A nanobody against a Porticoccaceae pseudouridine synthase

The nanobody covers a largely hydrophobic patch of helices on this pseudouridine synthase from a Porticoccaceae bacterium, together with a neighbouring loop that offers hydrogen bonds. No measurement underlies the structures or outcomes described here; all are predictions.

Target: MDKHSKLASLLTVVTNELHTMGVWQEQQPAPEALASVEPFAVDQLSFTQWLQFIFIPRMNQLIETESPLPQSCSIAPMAEQSFKADGRDFADSAALVAHLAAIDQLLTEC

Starting nanobody: QVQLQESGGGLVQAGGSLRLSCAASGSRISIYTAGWYRQAPGKEREFVAGIDSNGRTDYADSVKGRFTISRDNAKNTVYLQMNSLKPEDTAVYYCAVGAFLRLDRDWEPLPGGAYWGQGTQVTVSS

Numbering is sequential along each chain, with no antibody scheme applied. At the outset, CDR1 lies against target Ser74, Pro77, Met78 and Gln81, while CDR3 stretches from the target's Leu69–Cys73 loop to its Trp50, Phe55 and Arg58. Each step makes substitutions in the parent, the best design so far.

Step 1. The substitutions are p.Tyr32Phe, p.Thr33Asp and p.Leu103Phe. Tyr32 rests on target Pro77 and Met78, Thr33 hydrogen-bonds to target Ser74, and Leu103 lies on target Leu69 and Pro70. The predicted effect is positive, and all three are kept. Phe103 additionally reaches target Leu62, while binder Leu101 picks up target Met59 and binder Arg102 bonds to target Ser72. CDR1 loses contacts, so better CDR3 packing probably explains the gain.

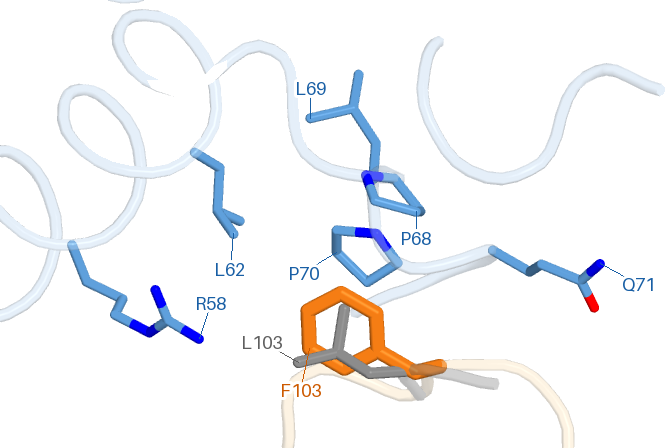
Binder p.Leu103Phe beside target Leu62, Leu69 and Pro70, with the old side chain gray, the new one orange and the target blue. These views use one predicted model apiece and draw its polar contacts as dashes; the discussion ignores those that don't recur across predictions.

Step 2. Next come p.Asp33Tyr and p.Phe103Leu. Asp33 only grazes target Ser74, whereas Phe103 covers target Leu62, Leu69 and Pro70. The result is a large predicted loss, with no reliable placement on the target. Losing the ring may matter, although the starting design accommodates leucine and Tyr33 could also interfere.

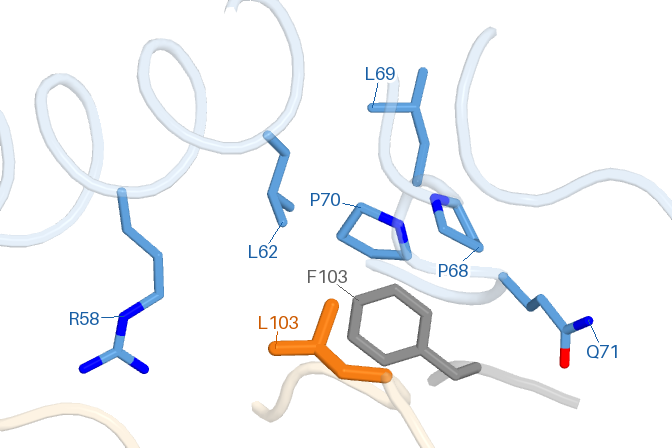
Binder p.Phe103Leu near target Leu62, Leu69 and Pro70.

Step 3. Here p.Phe103Leu is paired with p.Ala34Ser, at a position lacking steady target contact. The variant is much less likely to bind, by the model, and its orientation is uncertain. The shared substitution casts suspicion on Leu103, without clearing either partner.

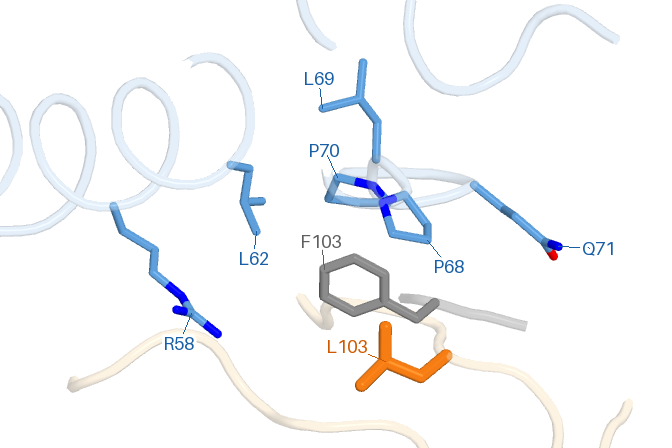
Binder p.Phe103Leu with target Arg58, Leu62 and Pro68–Gln71.

Step 4. The pair p.Arg102Leu and p.Phe103His alters the same ring and its neighbour, Arg102, which bonds to target Gln71, Ser72 and Ser74. The predicted effect is negative. Leu102 preserves the backbone pairing with target Gln71 and Ser72 but cannot make side-chain hydrogen bonds, and the smaller, more polar His103 touches only target Pro70. Either deficit could be responsible.

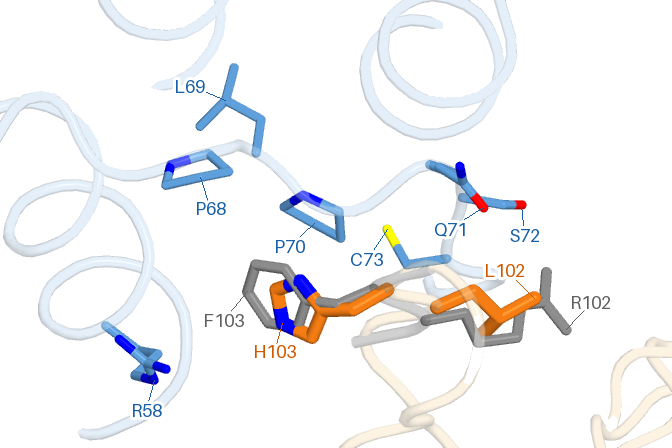
Binder p.Arg102Leu and p.Phe103His along target Pro68–Cys73.

Step 5. With p.Glu108Lys and p.Ala114Phe, the residues replaced are the salt-bridge partner of target Arg58 and an alanine with no persistent contact. A predicted loss follows, and the complex is poorly defined. Lysine facing arginine would be repulsive, though the added bulk at 114 may contribute.

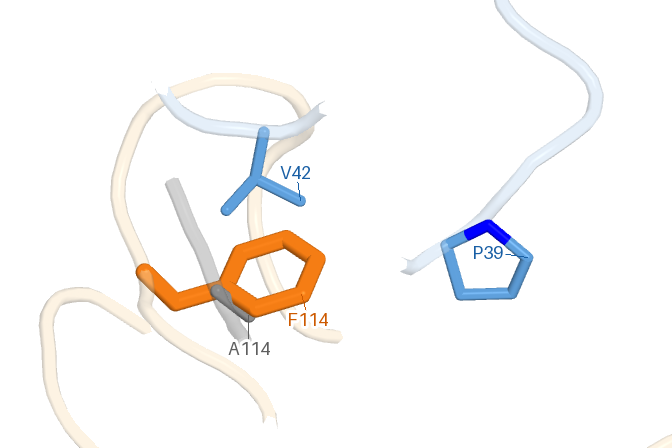
Binder p.Ala114Phe near target Pro39 and Val42.

Step 6. This step combines p.Phe103Tyr, on the target's Leu62–Leu69–Pro70 patch, with p.Gly112Ile, where glycine skims target Ser36 and Trp50. By the model, the design is less likely to bind, and no dependable pose emerges. A hydroxyl may suit the nonpolar patch poorly, or branched isoleucine may crowd the glycine's site.

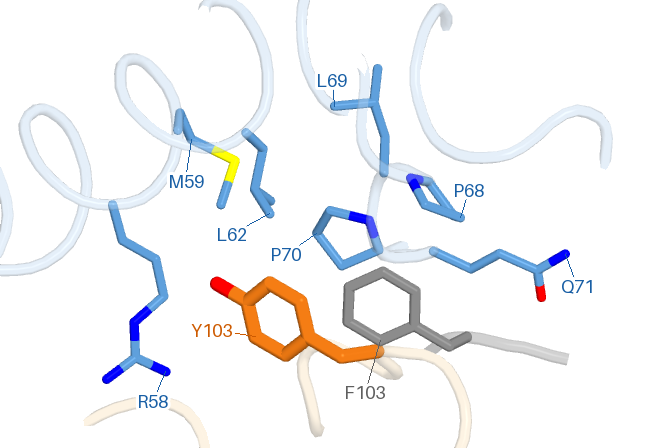
Binder p.Phe103Tyr with target Met59, Leu62, Leu69 and Pro70.

Step 7. The substitutions p.Phe100Tyr and p.Gly113Ala affect two marginal contacts: Phe100 with target Ser72 and Cys73, and Gly113 with target Trp50 and Met78. The prediction is essentially unchanged, so the parent stays. Tyr100 remains peripheral, and Ala113 packs against target Trp50 and Met78, evidently without net benefit.

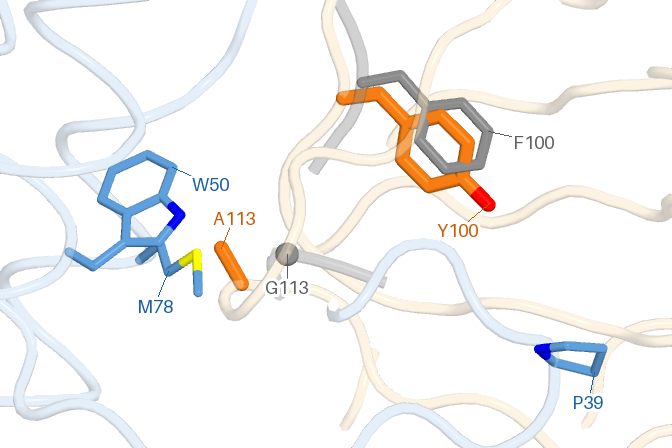
Binder p.Gly113Ala and p.Phe100Tyr with target Pro39, Trp50 and Met78.

Step 8. Now p.Phe100Ile accompanies p.Pro111Arg. Pro111 sits on target Ile54 and bonds through its backbone to target Trp50. This brings a predicted gain and a new parent. Arg111 retains that bond, extends along target Leu34, Ala35 and Ser36, and hydrogen-bonds to the Leu34 backbone. Since Ile100 still hardly touches the target, arginine's reach is the likelier cause.

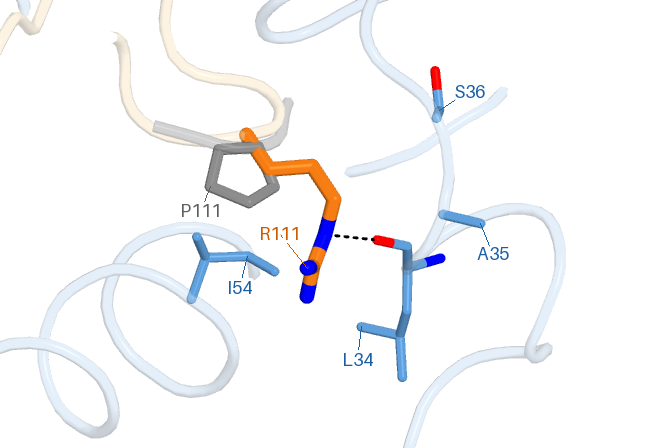
Binder p.Pro111Arg beside target Leu34, Ala35, Ser36 and Ile54.

Step 9. Two β-branched residues enter through p.Ala99Val and p.Leu101Ile. Ala99 contacts target Trp50 and Met78, and Leu101 contacts target Met59 and Pro70. The predicted effect is strongly negative. Val99 loses target Trp50 and Ile101 loses target Met59, although binder Tyr115 gains target Phe40. Both replacements are hydrophobic, suggesting that shape is the problem.

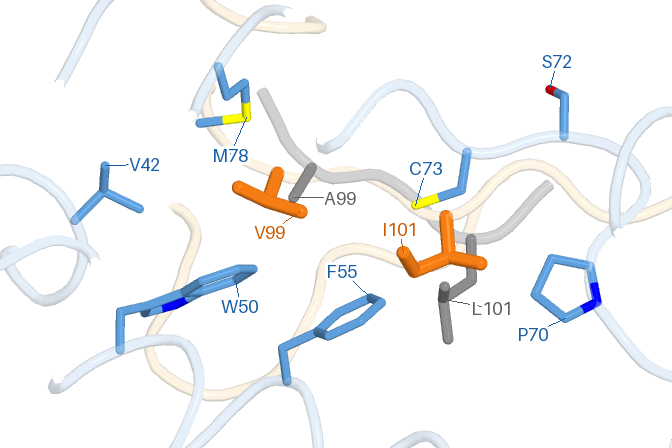
Binder p.Ala99Val and p.Leu101Ile among target Trp50, Phe55, Pro70 and Met78.

Step 10. The substitutions are p.Phe32Tyr and p.Trp107Phe. In this parent Phe32 lies on target Met78 and Gln81, while Trp107 makes no lasting contact. The model finds the variant more likely to bind, and it becomes the parent. Tyr32 keeps only target Met78, and Phe107 stays off the target. However, binder Asp52 and Arg102 gain hydrogen bonds to target Ser72, and binder Ser53 to target Ser74, suggesting an indirect adjustment of the loops.

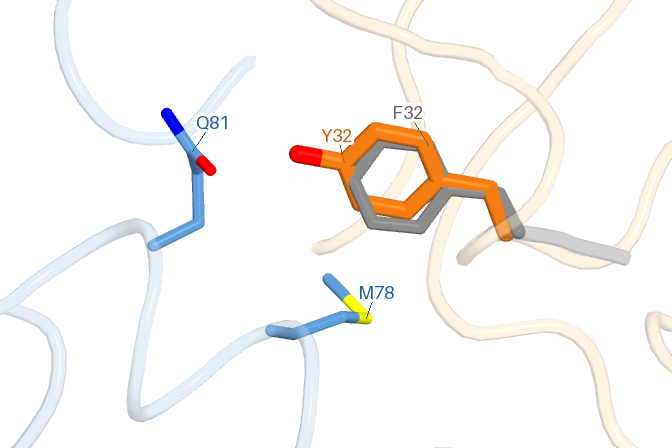
Binder p.Phe32Tyr beside target Met78 and Gln81.

Step 11. Here p.Ile31Leu replaces a contact with target Pro77, and p.Leu101Thr one with target Met59 and Pro70. The predicted loss is large, leaving no trustworthy pose. Threonine is shorter, more polar and, like Ile101 earlier, β-branched, so it may fail to fill the site; Leu31 is not tested alone.

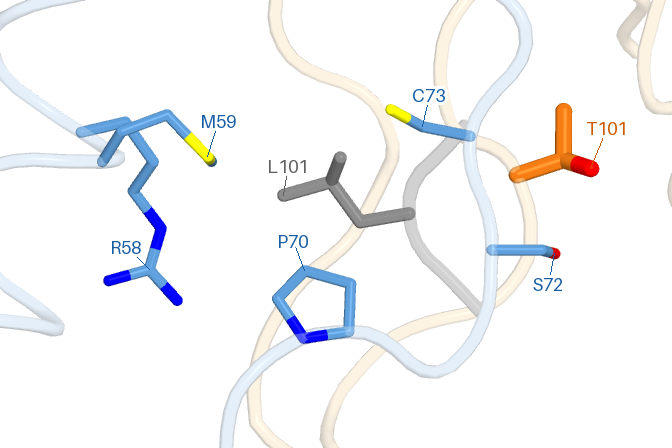
Binder p.Leu101Thr, overlaid on the parent's pose, near target Met59, Pro70 and Cys73.

Step 12. This variant carries p.Tyr32Ser, p.Ala99Trp and p.Gly112Ser. Tyr32 touches target Met78, Ala99 target Trp50 and Met78, and Gly112 brushes target Ser36–Phe40 and Trp50. It is far less likely to bind, by the model, which cannot place it reliably. Tryptophan probably overfills the alanine's site, but the other substitutions could also be costly.

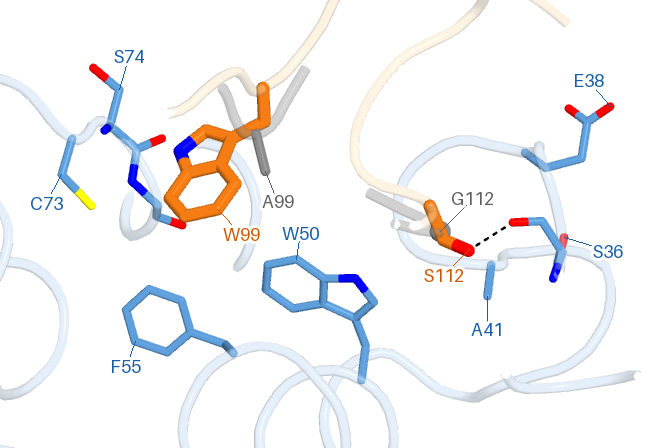
Binder p.Gly112Ser and p.Ala99Trp with target Ser36, Glu38, Trp50 and Phe55.

Step 13. In p.Phe103Ile and p.Ala114Gln, the outgoing ring rests on target Leu69 and Pro70, and the alanine grazes target Val37–Pro39. A large predicted loss results. The binder shifts, Ile103 retains only target Pro70, and Gln114 just brushes target Met78. Hydrogen bonds from binder Asp52 and Arg102 to the target loop are lost, perhaps because the ring helps hold them in register.

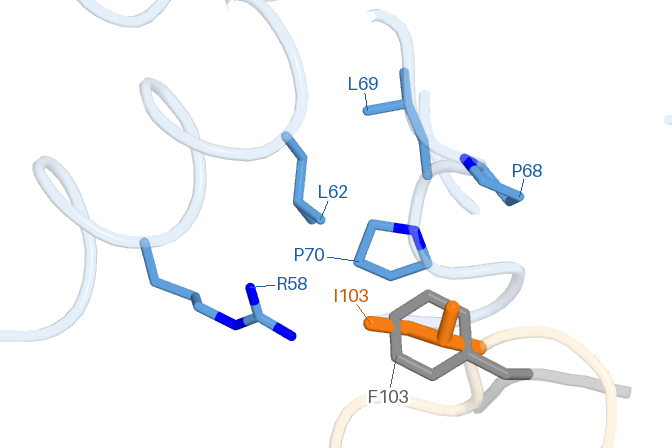
Binder p.Phe103Ile near target Leu62, Leu69 and Pro70.

Step 14. Together, p.Ala99Phe, p.Glu108Asp and p.Arg111Phe alter the packing on target Trp50 and Met78, the salt bridge to target Arg58, and the bond to target Leu34. The predicted effect is sharply negative, with no settled pose. Crowding at 99, a shorter acid at 108 and a missing hydrogen-bond donor at 111 are all plausible causes.

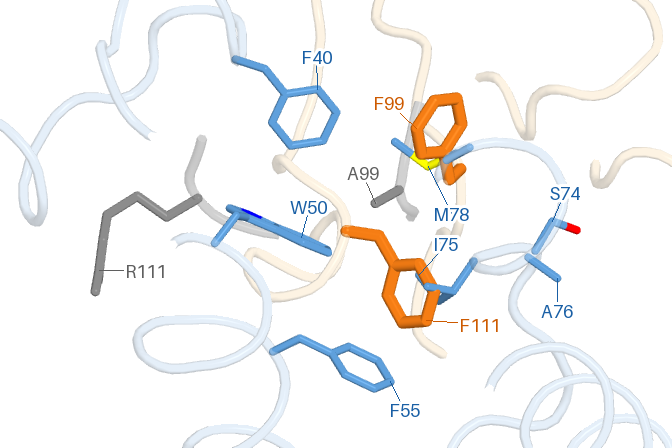
Binder p.Arg111Phe and p.Ala99Phe, overlaid on the parent's pose, near target Phe40, Trp50 and Met78.

Step 15. Here p.Phe103Leu, over target Leu69 and Pro70, comes with p.Gly113Ser, where glycine lightly touches target Phe40, Trp50 and Met78. Binding becomes much less likely, by the model, and the placement is unresolved. This again points to the missing ring, although serine may also sit poorly among hydrophobic neighbours.

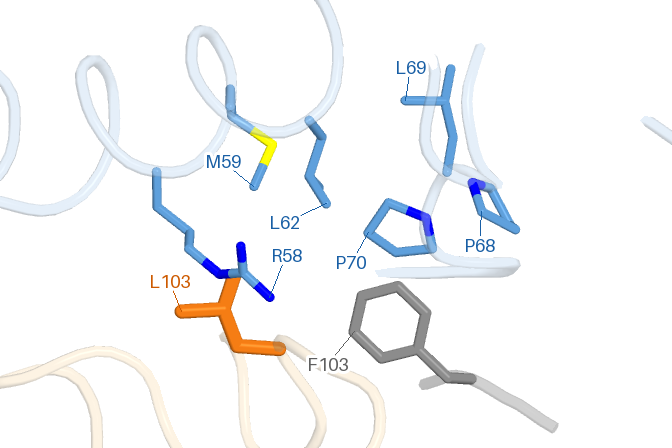
Binder p.Phe103Leu, overlaid on the parent's pose, near target Leu62, Leu69 and Pro70.

Step 16. The substitutions are p.Gly98Tyr and p.Arg111Thr. Gly98 just reaches target Met78, while Arg111 engages target Leu34, Trp50 and Ile54. The outcome is a large predicted loss and an uncertain complex. Threonine probably cannot reach target Leu34, but earlier parents manage with proline here, so the bulk of Tyr98 is also suspect.

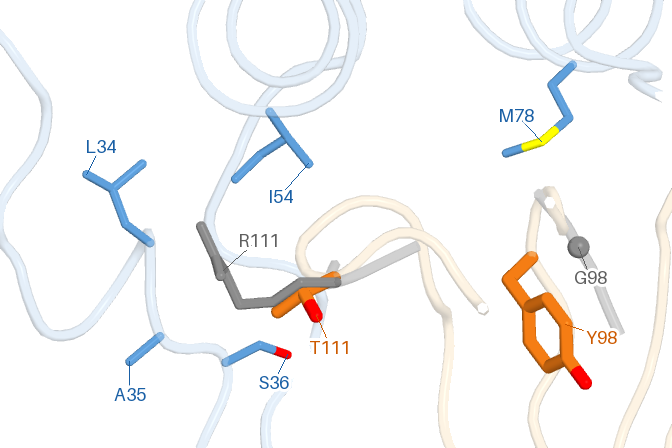
Binder p.Arg111Thr and p.Gly98Tyr with target Leu34, Ser36, Ile54 and Met78.

Step 17. The pair p.Asn54Gly and p.Asp106Asn replaces a CDR2 residue grazing target Thr108 and a CDR3 residue with no stable contact. The predicted effect is positive, and both are kept. Neither new residue steadily touches the target, so the contacts leave this gain unexplained.

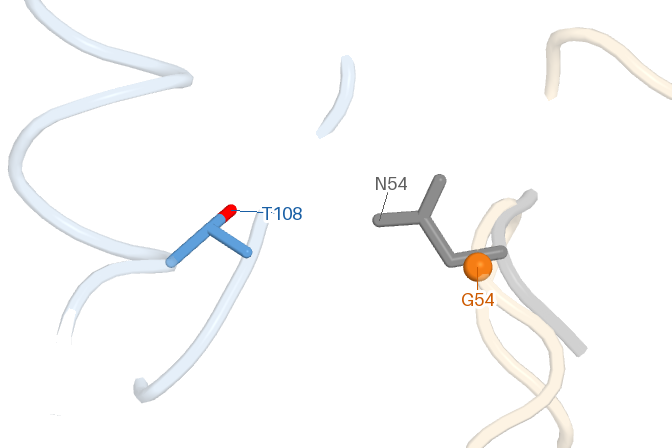
Binder p.Asn54Gly near target Thr108.

The design from step 17 is the best overall: QVQLQESGGGLVQAGGSLRLSCAASGSRISIYDAGWYRQAPGKEREFVAGIDSGGRTDYADSVKGRFTISRDNAKNTVYLQMNSLKPEDTAVYYCAVGAILRFDRNFEPLRGGAYWGQGTQVTVSS

It carries p.Thr33Asp, p.Asn54Gly, p.Phe100Ile, p.Leu103Phe, p.Asp106Asn, p.Trp107Phe and p.Pro111Arg, with Tyr32 restored. Its predicted gain over the start is large, although confidence in the interface is moderate.

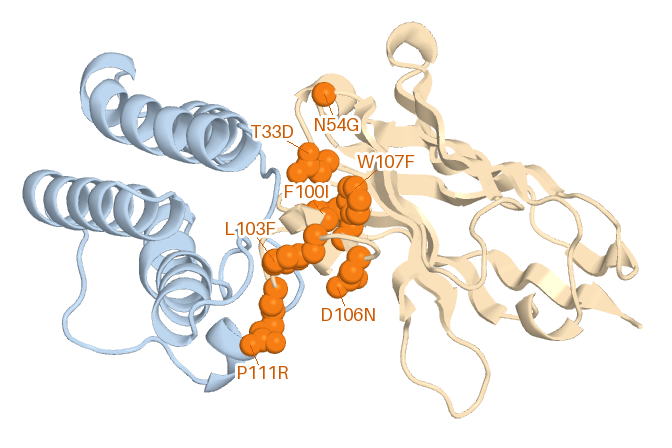
The final complex, with the target pale blue, the binder pale orange and side chains differing from the start as orange spheres.

Because substitutions always come in groups, single-position preferences remain inferences. The predictions favor a hydrophobic CDR3 core: Phe103 on target Leu62, Leu69 and Pro70, Leu101 on target Met59 and Pro70, a small Ala99 against target Trp50 and Met78, and the unvaried Leu110 on target Trp50 and Phe55. In CDR1, Ile31 and Tyr32 cover target Pro77 and Met78.

Around this core, they favor polar partners: binder Arg102, Asp104, Asp52 and Ser53 for the target's Gln71–Ser74 stretch, Glu108 for target Arg58, and Arg111 reaching the backbone of target Leu34. They argue against replacing Phe103, adding bulk at 98, 99 or 112, β-branching at 101, and reversing the charge at 108.